# An antibody Fv against ribosome-binding factor A

Target, ribosome-binding factor A: MGRNYRQGRLGEEIKKCISGYLLNGIKDPRLSARIITISAVEVSSDGSYATVYFTPLTLSDEDSREVAKEVLTAFNSAKGLFRTKISHDIKLRHAPELNFKLDSSMEYGRHIDEIIDGFNKPEGNKND

Starting Fv, numbered sequentially along each chain: VH: QVQLQESGPGLVKPSQTLSLTCSFSGFSLNFYVIGIGWIRQPSGKGLEWLAYIFYADIKSYNPSLKSRLTISKDTSKNQVSLKITSVTAADTAVYFCARQLGRILDYWGQGTLVTVSS VL: DIQMTQSTSSLSASVGDRVTITCRASQRIDGALAWYQQKPGKAVKLLIYYASRLQSGVPSRFSGSGSGTDYTLTISSLQQEDFATYFCQQGYDLPWTFGQGTKLEIK

Modelled complex:
């Protein structure tokens, strides 16, 4: 109970840190020139691993599977940069190892406008 | 249907604090990539980005002004506020707020003029 | 800070003309560039994001291109409503910075 609560708080702090770094700081254009949603960060019970679930927003003229592969490759090549940012911002002696996974539950292949419209729908609407 | 509107004092005296409010509708600050940015434009001059704030209180300030800037949000009212302390004539400008989607400013308000004059 | 330069401050053209507006960054920004349209008394309008992506609701006569440090906005057949000032903006590094603008005027 208390350990899961603490690991849940760490997951939310990591999510905020990664999301902020995607907004500003990361330079790889496969990450910086896209809108990428971090939907969840799950930290292992011993705090040594964190699974980061992401969804890139794709354009109508793009293959959403190829975009996801490209973004995953970019995340994996940038693991050290993300771990450094996490250690600095959260003041951890040892940041968890990062495991980036595509969040297949998100509206894969949706346009930016469609995702924005989904956020603006009133509560109780089942259309999104 | 996305709309943003700036409100401010019109006239501010030097050394005072300028307070601006952005009221928006057609969206909420309820997602990590949605934020509000502030931009200003002195008469006949270019645009200068001032600050942004996102849903999770992820915020940044233009370093040239950061000691004078404070940005805050009231998500229950769909409002974002910007304060600029110790104003001078150089702070005379049209002030815009805009929805920030990631690193882009996709919808802007029409702007509000603030004049700093004794 | 990354400086954004629009070498032309004013441009005269006629309806139907093809118009190209340029923007240069003081360092590589790797496609992190947007184009905006500003008319007096109107809200600023996003046209192009990530160098080449057309914003929803923007006519297809607008297009963007470029990479590295050099970027262009093209209007393939100028319409009466396109006379405005156009700004580029980099989103690569804070502070976000804008070009000084290019005013497109009726010849």
């Amino acid at each position: 109970m208390g350990r899961n609560y603490r690991q849940g708080r760490l997951g939310e702090e990591i999510k905020k840190c990664i999301s902020g770094y995607l907004l500003n700081g990361i330079k790889d254009p496969r990450l910086s020139a896209r809108i990428i949603t971090i939907s969840a960060v799950e930290v292992s019970s011993d705090g040594s691993y964190a699974t980061v679930y992401f969804t890139p927003l794709t354009l109508s003229d793009e293959d959403s599977r190829e975009v996801a592969k490209e973004v995953l490759t970019a995340f994996n090549s940038a693991k050290g940069l993300f771990r450094t940012k996490i250690s600095h911002d959260i003041k951890l002696r040892h940041a968890p190892e990062l495991n980036f996974k595509l969040d297949s539950s998100m509206e894969y292949g949706r346009h930016i406008d469609e995702i924005i419209d989904g956020f603006n729908k009133p509560e109780g609407n089942k259309n999104d | 249907q996305v709309q943003l509107q700036e409100s401010g004092p019109g006239l501010v005296k030097p050394s005072q604090t300028l307070s601006l409010t952005c009221s928006f509708s057609g969206f909420s600050l309820n997602f990590y990539v949605i934020g509000i940015g502030w931009i200003r434009q002195p008469s006949g001059k270019g645009l200068e980005w001032l600050a942004y704030i996102f849903y999770a209180d992820i915020k940044s300030y233009n370093p040239s002004l950061k000691s004078r800037l404070t940005i805050s949000k009231d998500t229950s009212k769909n409002q974002v506020s910007l304060k600029i302390t110790s104003v001078t004539a150089a702070d005379t400008a049209v002030y815009f707020c805009a929805r920030q989607l990631g690193r882009i400013l996709d919808y802007w308000g029409q702007g509000t003029l603030v004049t700093v004059s004794s | 800070d990354i400086q954004m330069t629009q070498s032309t401050s004013s441009l005269s053209a006629s309806v139907g003309d093809r118009v190209t507006i340029t923007c240069r960054a003081s360092q590589r920004i790797d496609g992190a560039l947007a184009w905006y349209q500003q008319k007096p008394g109107k809200a600023v309008k996003l046209l192009i994001y990530y160098a080449s992506r057309l914003q929803s609701g923007v006519p297809s006569r607008f297009s963007g291109s470029g990479s590295g440090t050099d970027y262009t906005l093209t209007i393939s057949s100028l319409q009466q409503e396109d006379f405005a000032t156009y700004f580029c903006q980099q989103g690569y590094d804070l502070p976000w910075t804008f070009g000084q603008g290019t005013k497109l005027e009726i010849k």

All structures and outcomes here were predicted by computation, and binding was never measured.

## The heavy-chain loops and neighbouring light-chain positions

The first step, heavy-chain R103M, was far inferior to the start by the score. In CDR-H3, the arginine had hydrogen-bonded to the backbone of target Leu22, Leu23 and Ile26 and rested against target Leu23 and Ser32. The variant could not be placed reliably on the target. Methionine cannot donate hydrogen bonds to backbone carbonyls, so it probably removed an anchor.

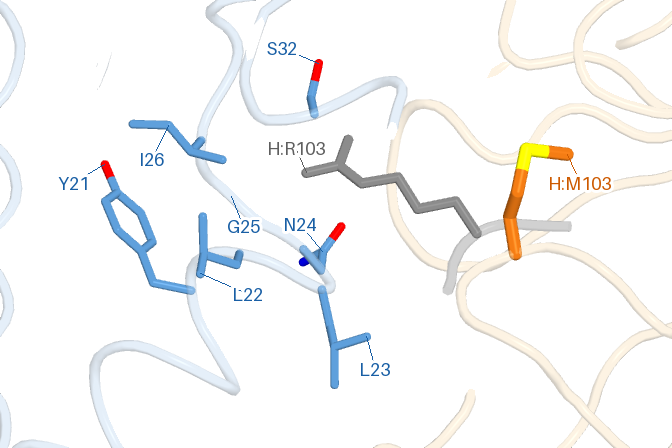
Heavy-chain R103M beside target residues Tyr21 to Ile26 and Ser32, with the old side chain gray, the new one orange and the target's residues blue. In every panel, a dashed line is a polar contact in that particular model; a bond that most other predictions lack is treated as absent in the text.

Heavy-chain V33I/Y52R with light-chain Y92R also gave much lower predicted affinity. Heavy-chain Val33 had lain against target Ile35, heavy-chain Tyr52 had grazed target Asn24, and light-chain Tyr92 had held target Lys27 through packing and a backbone hydrogen bond. No dependable complex emerged. An arginine near that lysine may have been repelled, but the replacements were not separated.

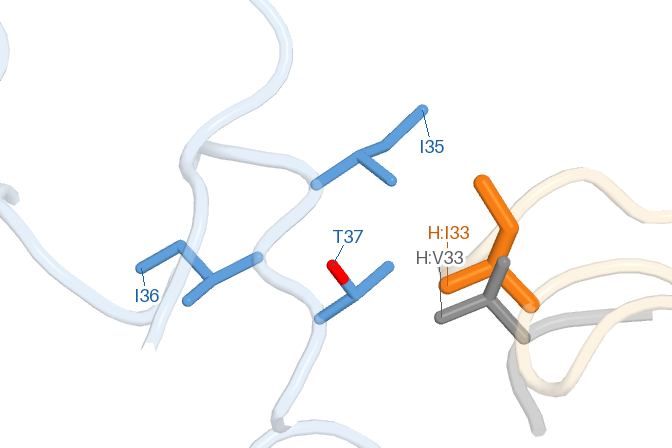
Heavy-chain V33I with target Ile35, Ile36 and Thr37.

Heavy-chain K59I/Y107W was superior by the score and became the best design so far. Neither position, in CDR-H2 and CDR-H3 respectively, touched the target consistently before or after. Elsewhere, heavy-chain Phe31 lost contact with target Thr37, and heavy-chain Leu101 with target Ile116. The contacts did not explain the gain.

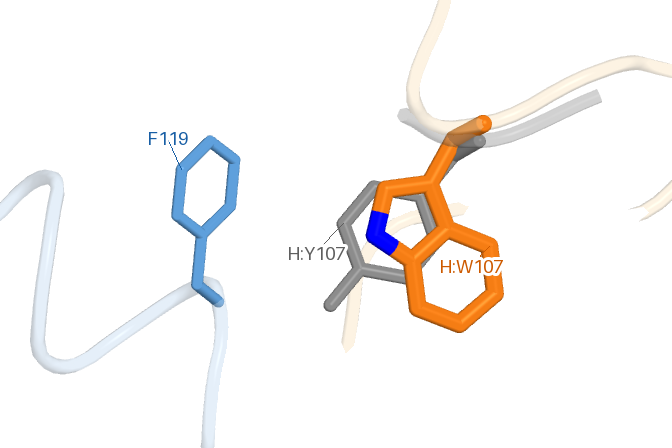
Heavy-chain Y107W with target Phe119.

## CDR-H2, CDR-L3 and the target from Lys16 to Asn24

Adding heavy-chain I58N and light-chain L94S to that design lowered predicted affinity. Heavy-chain Ile58 had covered Lys16, Ser19 and Gly20 on a target helix, whereas asparagine hydrogen-bonded to the backbone of target Lys16 and leaned on target Leu23. Light-chain Leu94 had packed against target Asn24 and made a backbone hydrogen bond to it, but serine hardly reached it. The salt bridge from light-chain Arg53 to target Asp61 also disappeared. Either replacement could have been responsible.

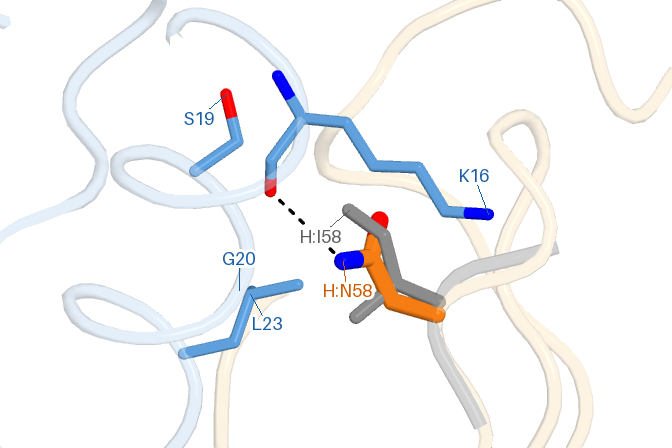
Heavy-chain I58N with target Lys16, Ser19, Gly20 and Leu23.

By the score, heavy-chain D57Y was inferior to the best design so far. Tyrosine lay against target Lys16, which aspartate had only brushed, but heavy-chain Ala56 lost its backbone hydrogen bond to that lysine. Light-chain Arg53 again left target Asp61 and came near the like-charged target Arg34. These changes, and the removal of a negative charge near a lysine, may have outweighed the added packing.

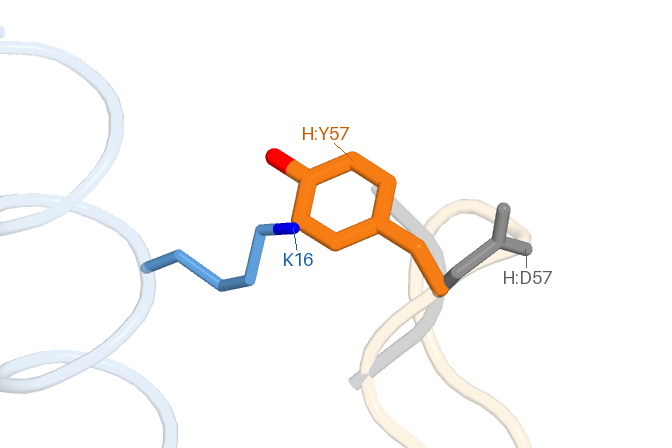
Heavy-chain D57Y with target Lys16.

With heavy-chain F54M/R103N, predicted affinity was far lower. Heavy-chain Phe54 had sat against target Leu23, beside the backbone held by heavy-chain Arg103, and the variant had no reliable binding orientation. Asparagine can donate hydrogen bonds but was probably too short to stand in for arginine. That reading fitted the first step, although F54M may have contributed.

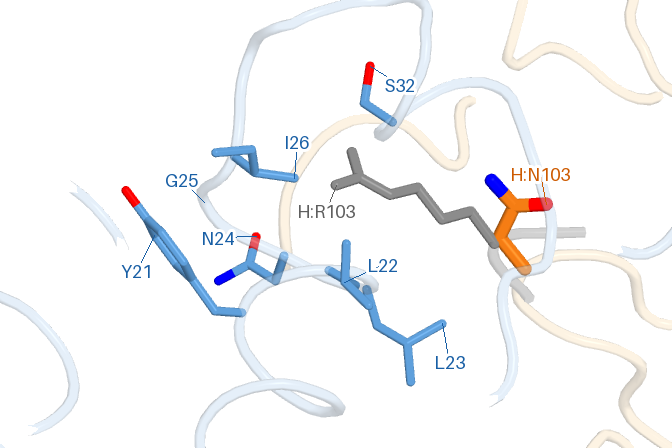
Heavy-chain R103N with target residues Tyr21 to Ile26 and Ser32.

Light-chain L94A left predicted affinity about unchanged and was not carried forward. Alanine gave up the packing against target Asn24 but kept the backbone hydrogen bond. The Fv shifted, and heavy-chain Leu101 regained target Ile116. The light-chain Leu94 side chain therefore seemed dispensable.

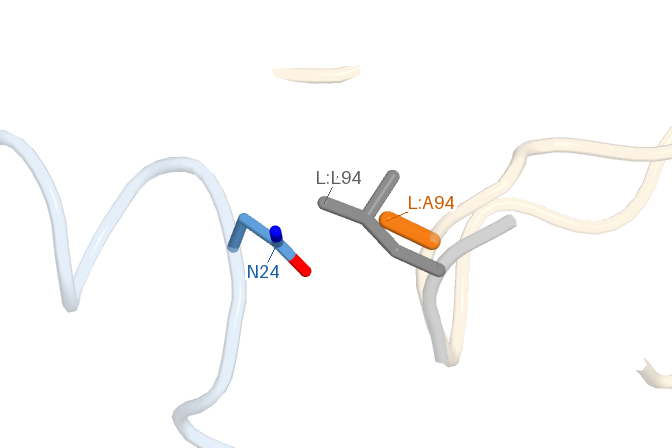
Light-chain L94A with target Asn24.

## Aromatic and aliphatic contacts

The next step paired heavy-chain L101Q with light-chain Y50A and was inferior by the score. Heavy-chain Leu101 had contacted target Phe119, while glutamine met target Ile35 and Ile116 in a shifted complex. In CDR-L2, light-chain Tyr50 had covered target Ala33 and Arg34, and alanine only grazed the former. Heavy-chain Asp106 also approached target Asp113. A polar group among hydrophobic residues, the missing ring and charge repulsion were all plausible costs.

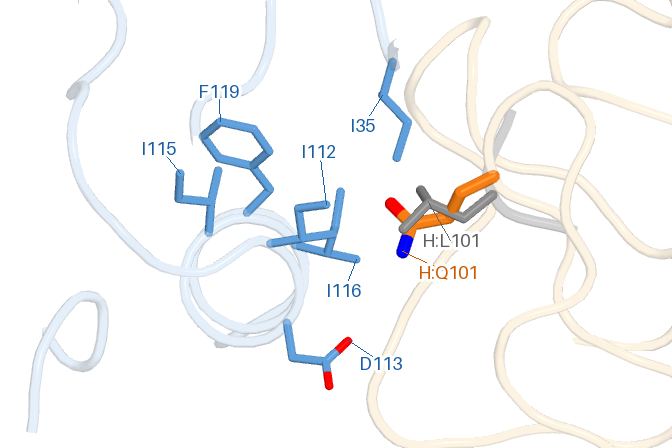
Heavy-chain L101Q with target Ile35, Ile112, Asp113, Ile115, Ile116 and Phe119.

Heavy-chain F54Y gave lower predicted affinity. The ring still met target Leu23, but the Fv moved. Heavy-chain Ala56 lost its hydrogen bond to target Lys16, heavy-chain Tyr32 left target Lys15, and light-chain Tyr50 left target Arg34. The added hydroxyl apparently fitted poorly, and new packing of heavy-chain Leu101 against target Ile112 and Ile116 did not compensate.

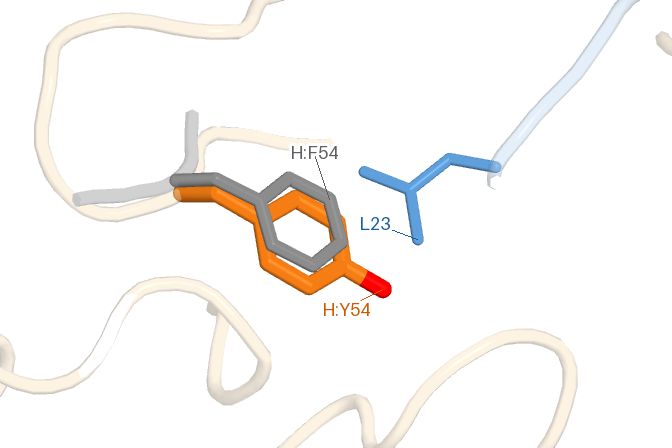
Heavy-chain F54Y with target Leu23.

Light-chain Y92H, in CDR-L3, was likewise inferior by the score. Histidine stayed against target Lys27, but the backbone hydrogen bond was gone. The larger tyrosine ring may have helped position the two residues for that bond.

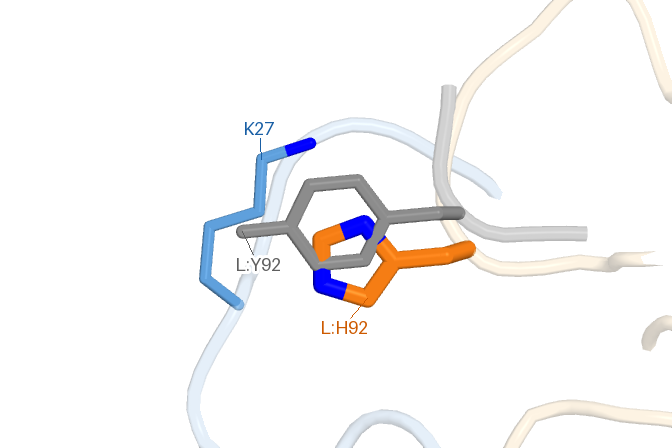
Light-chain Y92H with target Lys27.

With heavy-chain Y32D, in CDR-H1, predicted affinity was higher, and the replacement joined K59I/Y107W in the best design so far. Tyrosine had lain across target Lys15, Lys16 and Ser19, whereas aspartate only skimmed target Ser19 and Ile38. Heavy-chain Ala56 lost its hydrogen bond to target Lys16 here too, so that bond was evidently not essential. The contacts alone did not explain the gain, though a small acidic residue may have relieved crowding or suited the nearby lysines.

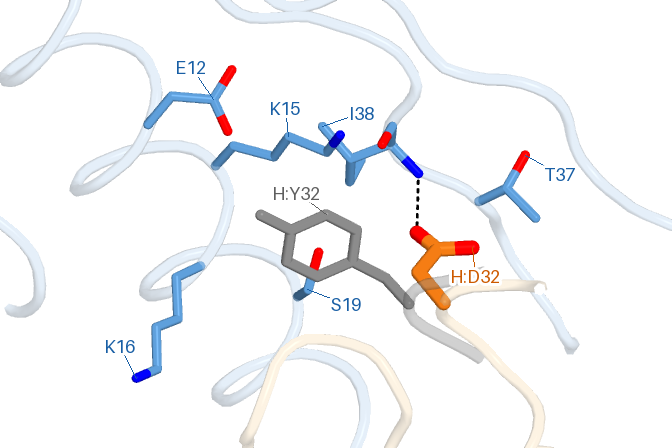
Heavy-chain Y32D with target Glu12, Lys15, Lys16, Ser19, Thr37 and Ile38.

## CDR-H3 and the surroundings of target Leu23

Heavy-chain L105I/W107Y with light-chain W96Y was superior by the score, and all three replacements were kept, restoring the original heavy-chain Tyr107. Heavy-chain position 105 had no consistent target contact with either side chain, and position 107 lost a glancing one with target Asn120. Light-chain Trp96 had brushed target Leu23 and Asn24, while tyrosine brushed only Leu23. Such marginal contacts offered no explanation, and no single replacement could be credited.

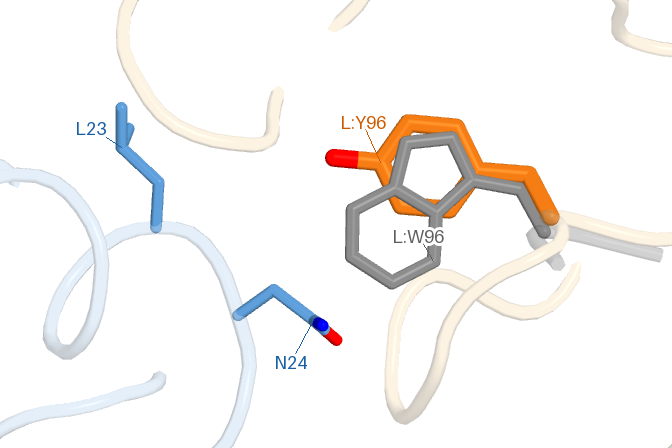
Light-chain W96Y with target Leu23 and Asn24.

Heavy-chain I58N/L101I with light-chain Y96F was about level with this new best by the score and was not adopted. Heavy-chain Asn58 again hydrogen-bonded to the backbone of target Lys16, keeping isoleucine's packing on target Gly20 and Leu23 but not on Lys16 and Ser19. Heavy-chain Ile101 met target Ile35 and Phe119 as leucine had, and light-chain Phe96 lost the faint contact with target Leu23. Heavy-chain Asp32 gained a hydrogen bond to target Ser19. Asparagine thus seemed tolerable in this combination.

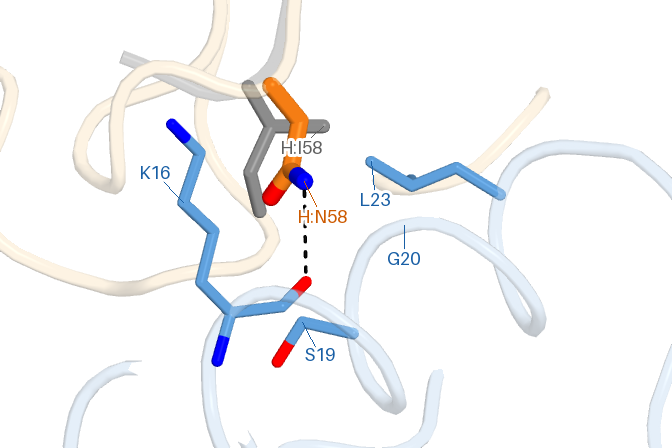
Heavy-chain I58N with target Lys16, Ser19, Gly20 and Leu23.

After heavy-chain Y52F/G102L/D106P, predicted affinity was far lower than for the best design so far. Each position went from faint contact to packing: heavy-chain Phe52 against target Leu23, heavy-chain Leu102 against target Leu23 and Ile35, and heavy-chain Pro106 against target Phe119. However, heavy-chain Arg103 lost its packing on target Leu23 and its hydrogen bond to the target Ile26 backbone, gaining one to the target Ser32 backbone. Removing a flexible glycine and adding a rigid proline may have distorted CDR-H3, although neither was tested alone.

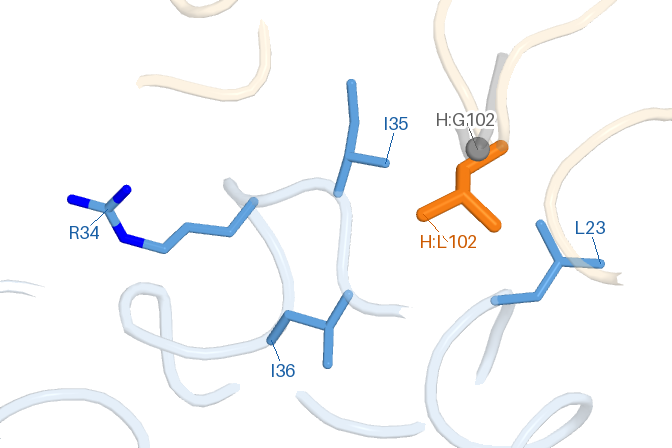
Heavy-chain G102L with target Leu23, Arg34, Ile35 and Ile36.

## The whole interface

The overall best design carried heavy-chain Y32D/K59I/L105I and light-chain W96Y. It was far superior to the start by the score, and its interface was predicted with confidence.

Final Fv: VH: QVQLQESGPGLVKPSQTLSLTCSFSGFSLNFDVIGIGWIRQPSGKGLEWLAYIFYADIISYNPSLKSRLTISKDTSKNQVSLKITSVTAADTAVYFCARQLGRIIDYWGQGTLVTVSS VL: DIQMTQSTSSLSASVGDRVTITCRASQRIDGALAWYQQKPGKAVKLLIYYASRLQSGVPSRFSGSGSGTDYTLTISSLQQEDFATYFCQQGYDLPYTFGQGTKLEIK

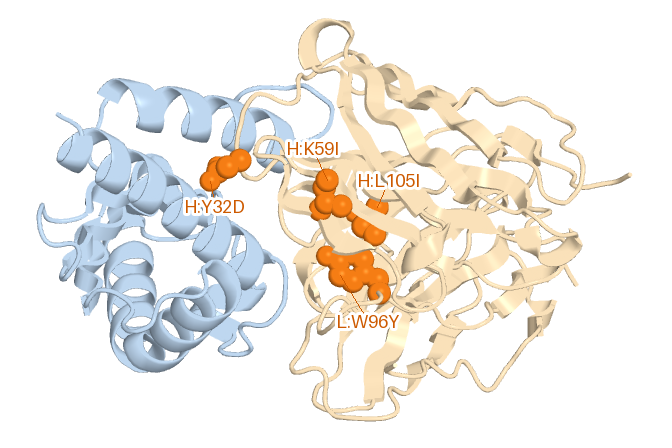
The final complex, with the target pale blue, the binder pale orange and side chains that differ from the start as orange spheres.

Above all, the predictions favored arginine at heavy-chain 103, long enough to donate hydrogen bonds to the backbone of target Leu22, Leu23 and Ile26. They preferred phenylalanine to tyrosine at heavy-chain 54, against target Leu23, and tyrosine to histidine at light-chain 92, against target Lys27. At heavy-chain 32 they favored a small aspartate, which in the final model hydrogen-bonded to the backbone of target Ile38.

The favored design also kept hydrophobic heavy-chain Phe31, Val33, Ile34 and Leu101 against target Ile35, Thr37 and the helical residues from Tyr108 to Phe119. Light-chain Tyr50 covered target Ala33, and salt bridges joined light-chain Arg53 to target Asp61 and Glu62, and light-chain Asp93 to target Lys27. None of these positions was tested singly. Light-chain 94 accepted a smaller alanine, with its backbone bond to target Asn24 intact.

The predictions argued against replacing heavy-chain Arg103, placing a bulky ring at heavy-chain 57 and, less certainly, adding bulk or rigidity around the arginine. Extra packing alone was a poor guide to predicted affinity.